Mutating a minibinder against a trafficking protein particle complex subunit

The target is a trafficking protein particle complex subunit from Magnoliopsida.

Target sequence: MAPVAPRSGDAIFANIEHVNAELFTLTYGAIVRQLLTDLEEVDEVNKQLDQMGYNIGIRLIDEFLAKSNVSSCVDFRETAEVIAKVGLKMFIGVTASVTNWNAEGTCCSIVLEDNPLVDFVELPDTYQGLHYCNILSGVIRGALDMVSMKAEVTWLRDALRGDDVFELQVKLLKQVPEEYPYKDDE

Starting binder, 65 residues: SFSNRAIFLLYLLEENKKFREKLIKKLGDERGREFFKFLRDQKHSAKDKKGVDSEEMEAFKDVLS

Predicted complex (target, then binder):
């Protein structure tokens, strides 16, 4: 009934259409586990995930802008909405919303409503301080940086650490002009 | 949908060269080449076809309109 032979590599390719989210999620989990094995400090794992996400985020938003021919992301509120409702869903499968705007419109929360990254995660609670999904913090920061918005992205709540939801605070620190403008001092 | 997640997966593996090499070794050279060709084909198809599928494009239009 259940022959063991030819199920490893063939199973992966035969079912890729039905398991593309699972393949992505399991690959991410393996990378996090490798970082936890290779690094002694949880803070360094968080840092590496954030940097990895930042590098990816720059590439993802750049790809998006090249295809859409739309540069409507000069308003932080509008940009946060596009990232949360379109970008994260399109590239990662994360369903998110934007809430908790401050009066100045410079700080908000991105709340994850459907987060497939954690579908197969069972982490021991011995990794105090780990944000398993910290790649998302980096992706958001990188995407914003690519549209000249320097932001700080931090976890307010993390469901894998006992909170009821995944919530990232996004705080716009400044809109950065082009690096070293042409020095038009006239 | 799947083609855009394949782009993220491709970039994720590119950021993790040692893990990528371990994956290729485990799959075998031929299957590894086929897997990465599959991922790159998803990226090129997305560019040729506007880069998003129709459901994702409609959601994008709704946010921007």
């Amino acid at each position: 009934m259940a022959p063991v032979a030819p199920r490893s590599g063939d199973a992966i390719f035969a079912n890729i259409e039905h398991v593309n989210a699972e393949l992505f999620t399991l690959t991410y989990g393996a990378i996090v586990r490798q970082l936890l094995t290779d690094l002694e400090e949880v803070d360094e794992v968080n840092k590496q995930l954030d940097q990895m996400g930042y590098n990816i985020g720059i590439r993802l938003i750049d790809e998006f802008l090249a295809k859409s021919n739309v540069s409507s992301c000069v308003d932080f509120r509008e940009t946060a909405e596009v990232i949360a409702k379109v970008g994260l869903k399109m590239f990662i499968g994360v369903t998110a919303s934007v809430t908790n705007w401050n009066a100045e419109g410079t700080c908000c929360s991105i709340v994850l409503e459907d987060n497939p990254l954690v579908d197969f995660v069972e982490l021991p609670d011995t990794y105090q301080g780990l944000h398993y999904c910290n790649i998302l913090s980096g992706v958001i920061r990188g995407a914003l940086d690519m549209v000249s918005m320097k932001a700080e992205v931090t976890w307010l709540r993390d469901a894998l650490r006992g909170d009821d939801v995944f919530e990232l605070q996004v705080k716009l620190l400044k809109q950065v002009p082009e690096e070293y403008p042409y020095k038009d001092d006239e | 949908s799947f083609s855009n997640r394949a782009i993220f997966l491709l970039y994720l593996l590119e950021e993790n060269k040692k893990f990528r090499e371990k994956l290729i070794k485990k799959l075998g050279d031929e299957r590894g080449r086929e897997f990465f060709k599959f991922l790159r084909d998803q990226k090129h198809s997305a560019k040729d076809k506007k880069g998003v599928d129709s459901e994702e494009m409609e959601a994008f239009k709704d946010v921007l309109s």

All structures and binding outcomes here are computed rather than measured.

Q: Could E15A+V52M tighten the hold of the starting binder, our first template?

A: No, the predicted hold is looser. Glu15, in the binder's first helix, lies against target Met52, Asn55 and Ile56 and hydrogen-bonds to Asn55. Alanine reaches only target Met52, the new loop methionine merely grazes target Ile12, and the pose shifts. Losing glutamate's reach and hydrogen bond is a plausible cost.

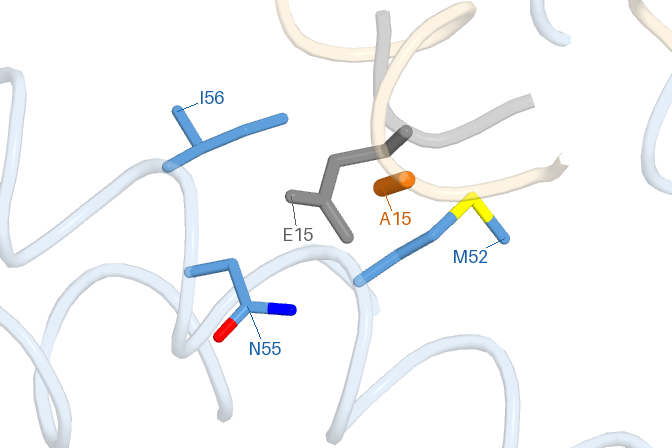
E15A beside target Met52, Asn55 and Ile56, with the old side chain gray, the new one orange and target residues blue. These views use one predicted model apiece and draw its polar contacts as dashes; the text counts only contacts that most of the models share.

Q: Estimate whether N4D+G51D improves, impairs or maintains binding.

A: It likely impairs binding. Binder Asn4 rests on target Met90 and Phe91, while aspartate keeps only Met90, perhaps because a charge suits this greasy patch poorly. The binder's loop loses a faint touch on target Lys67, and its Phe8 leaves target Phe24 and Ile92.

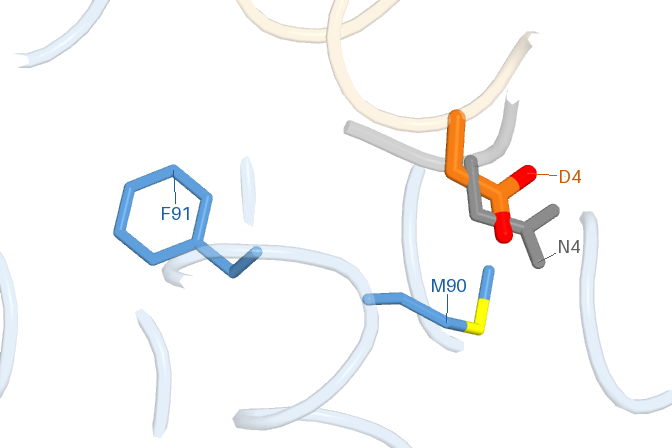
N4D with target Met90 and Phe91.

Q: Should I expect L13N+K47T to bind better or worse than the template?

A: Far worse, by prediction, with no reliable pose. In the template, binder Leu13 only brushes target Thr27, and binder Lys47 forms a salt bridge with target Glu63. Threonine cannot supply that charge, and asparagine may destabilize the first helix.

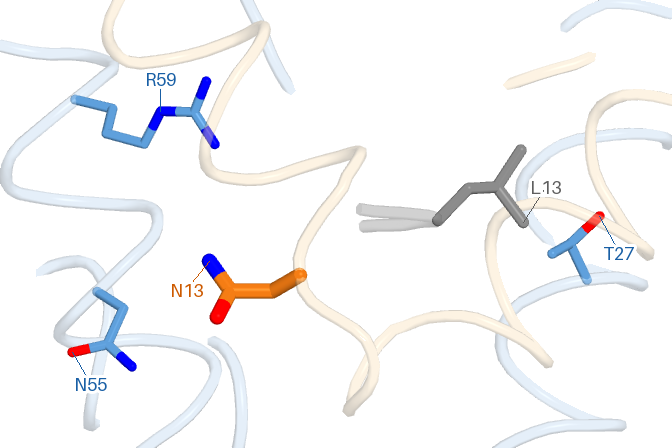
L13N laid onto the earlier design's pose, with target Thr27, Asn55 and Arg59.

Q: Could R31N+L64M give the binder a tighter hold?

A: No, the modelled hold stays similar, so the template stands. Neither original residue has a steady target contact. Binder Asn31 now grazes target Ile12, and Met64, in the fourth helix, meets target Glu78. Added contacts need not bring a gain.

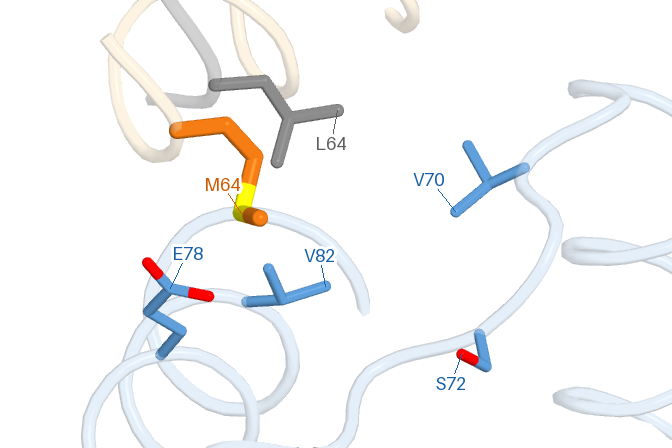
L64M with target Val70, Ser72, Glu78 and Val82.

Q: Is F35Y+V63Y likely to improve, impair or maintain binding?

A: It likely impairs binding. Phe35, in the binder's third helix, sits against target Leu23, whereas tyrosine only skims target Thr27 in a shifted pose. Its hydroxyl may be unwelcome in a nonpolar spot. Binder position 63 has no steady target contact either way.

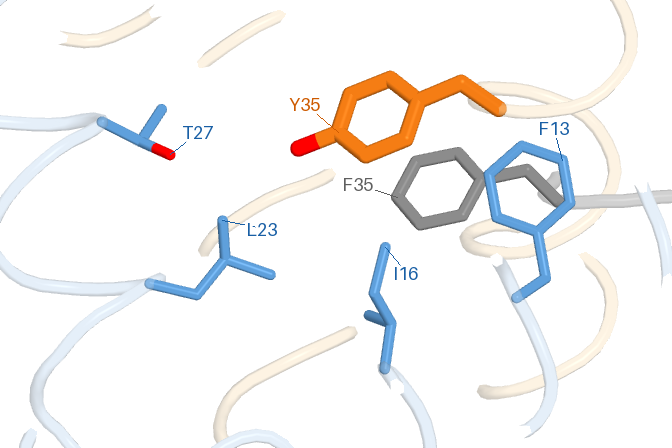
F35Y with target Phe13, Ile16, Leu23 and Thr27.

Q: I'm considering ordering N4Y+F19L. How does it compare with the template?

A: Predicted binding drops sharply, and no dependable pose emerges. The candidate puts a bulky ring where binder Asn4 meets target Met90 and Phe91. It also removes the second-helix ring that covers target Thr27, Ala30 and Ile31. Either mutation could be responsible.

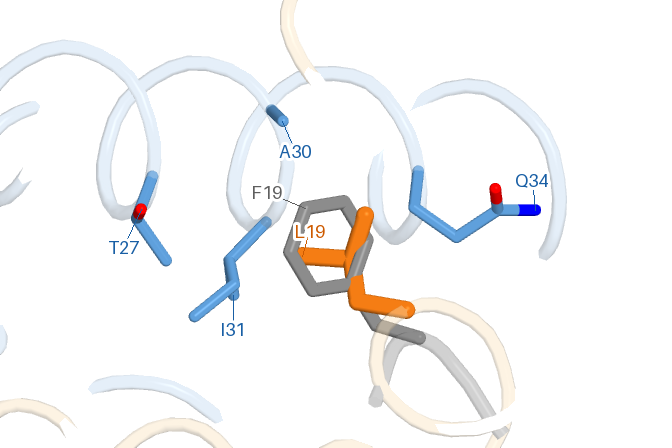
F19L with target Thr27, Ala30, Ile31 and Gln34.

Q: Could F19L+R31K strengthen the binder's grip?

A: No, the computed grip is looser. Binder Leu19 keeps target Ile31 and reaches Gln34 but gives up Thr27 and Ala30, and the pose moves. Binder position 31 makes no steady contact before or after. Both F19L candidates suggest that phenylalanine's broad face suits this surface better.

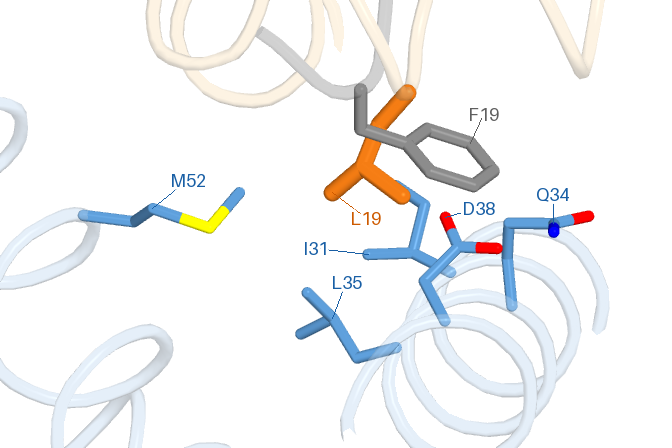
F19L with the old binder laid onto the new pose, beside target Ile31, Gln34, Leu35, Asp38 and Met52.

Q: Estimate the effect of R5Q+E21D on binding.

A: It likely improves binding, and this candidate becomes the template. In the binder's first helix, Arg5 and Gln5 both lightly touch target Met90, Phe91, Ile92 and Gly93, while binder position 21 stays clear of the target. The pose shifts, but the contacts do not explain the gain. A neutral side chain may sit more easily beside this nonpolar patch.

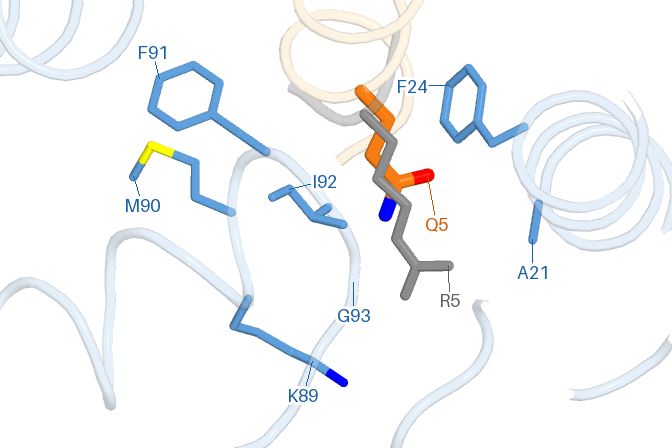
R5Q with target Ala21, Phe24, Lys89, Met90, Phe91, Ile92 and Gly93.

Q: Would Y11A+V52Y bind better or worse than the template?

A: Better, by prediction, so both mutations carry forward. Binder Tyr11 spans target Ile56, Arg59 and Leu60. Alanine keeps Ile56 and makes a backbone hydrogen bond with Arg59. In the binder's loop, Val52 rests on target Asn20, whereas Tyr52 forms a backbone hydrogen bond with it and lies against target Leu23. The pose shifts, and this loop anchor may outweigh the lost ring.

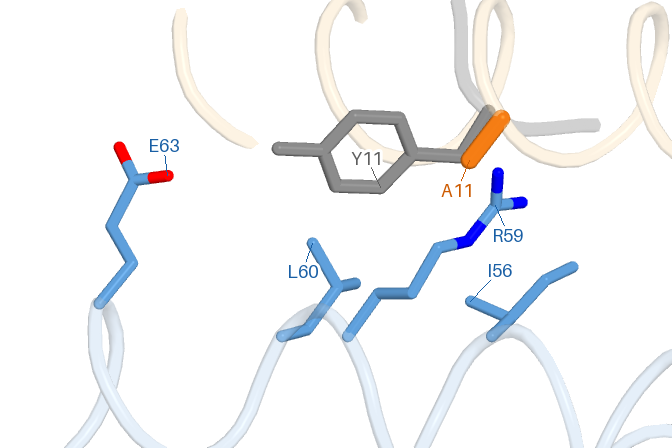
Y11A with target Ile56, Arg59, Leu60 and Glu63.

Q: Could I7T+A11Y give a tighter hold?

A: Yes, the predicted hold is tighter, making this the template. The restored binder Tyr11 again covers target Ile56, Arg59 and Leu60, and binder Glu14 regains its salt bridge with Arg59. Binder Ile7 grazes target Leu60, Glu63, Lys67 and Phe91, and threonine only the first two. The ring is a plausible contributor, though neither mutation is tested alone.

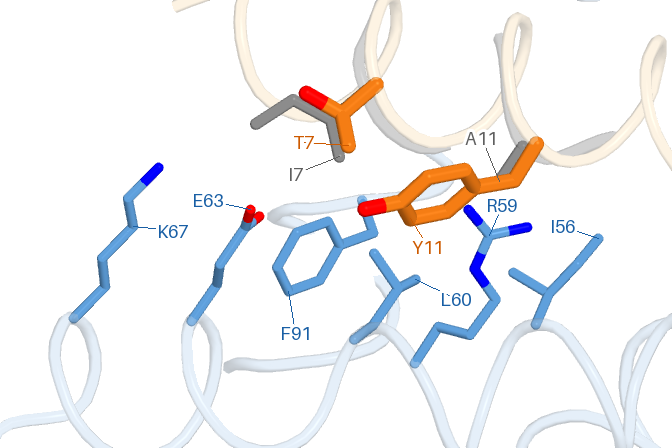
A11Y+I7T with target Ile56, Arg59, Leu60, Glu63, Lys67 and Phe91.

Q: Does L23F+Q42Y improve, impair or maintain binding?

A: It likely impairs binding severely. Binder position 23 has no steady target contact either way. Binder Gln42 brushes target Asn20, while tyrosine settles on target Ile16. Binder Phe38 loses target Leu23, and binder Lys50 loses its backbone hydrogen bond with Asn20. The added bulk may disturb the binder's own packing.

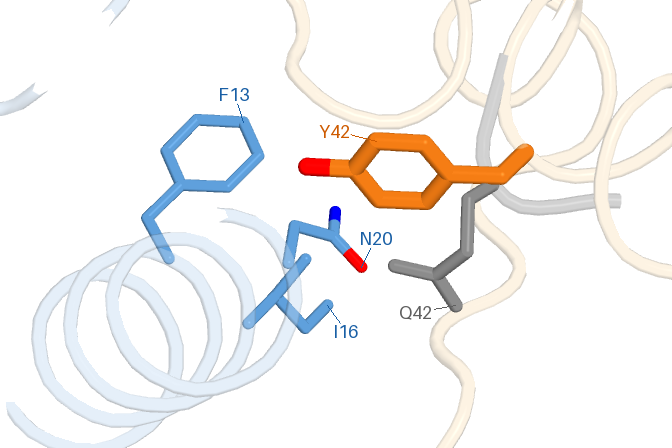
Q42Y with target Phe13, Ile16 and Asn20.

Q: Before ordering G51D+E56D, should I expect better or worse binding?

A: Much worse binding is expected. Binder Gly51 skims target Ile16 and Asn20, but neither aspartate makes a steady contact. The flanking binder residues Lys50 and Tyr52 lose their backbone hydrogen bonds with Asn20, and Tyr52 leaves target Leu23. Both G51D candidates fare worse, suggesting that this loop needs glycine's small size or flexibility.

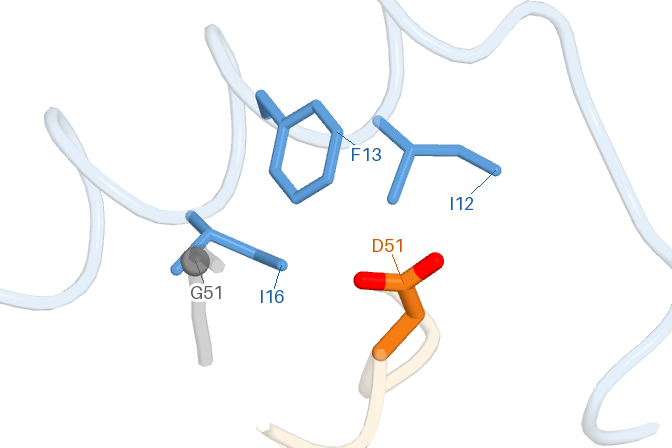
G51D with the old binder laid onto the new pose, beside target Ile12, Phe13 and Ile16.

Q: Could N4Y+S45G hold the target more tightly?

A: No, the modelled hold loosens. In this template, binder Asn4 hydrogen-bonds to target Lys67. Tyrosine keeps target Met90 and Phe91 but loses that bond. Binder position 45 has no steady contact, yet its loop's backbone bonds to target Asn20 vanish, perhaps because another glycine loosens it.

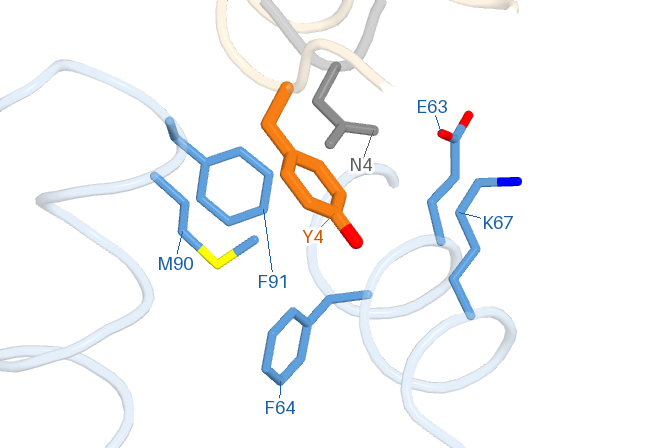
N4Y with target Glu63, Phe64, Lys67, Met90 and Phe91.

Q: Estimate whether L12H+K22F helps, harms or maintains binding.

A: It likely harms binding greatly, leaving no credible pose. Binder Leu12 nestles against target Tyr28, Ile31 and Ile56, a hydrophobic site that probably suits polar histidine poorly. Binder Lys22 only grazes target Gln34 and Asp38, though phenylalanine also removes a positive charge near that acid.

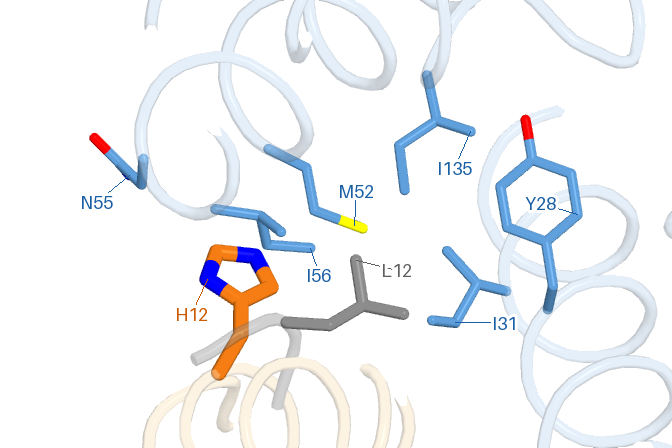
L12H with target Tyr28, Ile31, Met52, Asn55, Ile56 and Ile135.

Q: Would an N4Y+E30D variant bind better or worse than the template?

A: Far worse, by prediction. Binder Tyr4 touches target Lys67, Met90 and Phe91 without asparagine's hydrogen bond, while binder position 30 stays off the target. The pose shifts and binder Lys50 loses its bond to target Asn20. Every replacement for Asn4 fares worse, though always alongside another mutation.

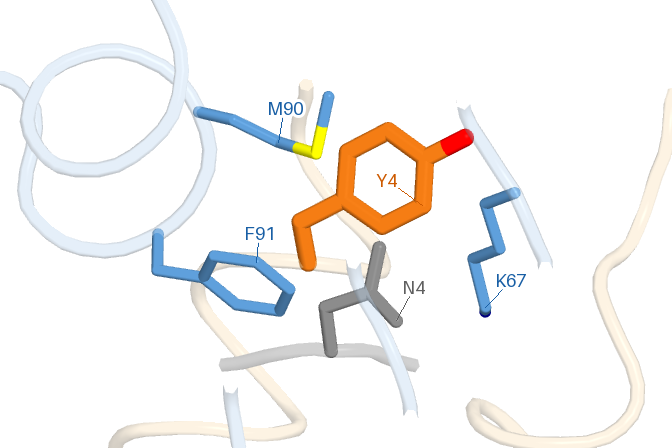
N4Y with target Lys67, Met90 and Phe91.

The best design overall carries R5Q+I7T+E21D+V52Y, with Tyr11 restored. It is predicted to bind far better than the start, with a confidently modelled interface.

Final binder: SFSNQATFLLYLLEENKKFRDKLIKKLGDERGREFFKFLRDQKHSAKDKKGYDSEEMEAFKDVLS

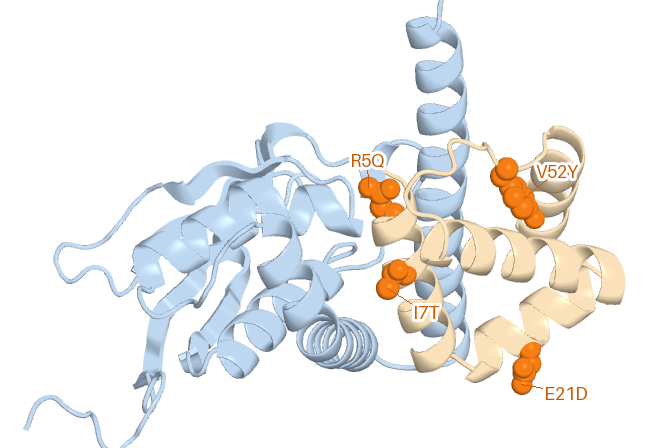
The whole final complex, target pale blue and binder pale orange, with side chains that differ from the start as orange spheres.

For this target, the predictions favor a hydrophobic face on the binder's first helix: Phe8 against target Phe24, Ile56, Leu60 and Ile92, Leu9 on Phe24 and Thr27, Tyr11 across Ile56, Arg59 and Leu60, and Leu12 on Tyr28 and Ile31. Binder Phe19 extends that face over target Ala30 and Ile31. Around it, they favor neutral amides at binder positions 4 and 5, and glutamates at 14 and 15 for target Arg59 and Asn55.

They also favor binder Phe35, Phe38, Tyr52 and Phe60 around target Leu23, with a Gly51 loop whose backbone bonds to target Asn20. Judging from paired mutations, they disfavor polar replacements for binder Leu12 or Leu13, smaller side chains at 15 or 19, aspartate or tyrosine at 4, aspartate at 51, and added bulk at 23, 35 or 42.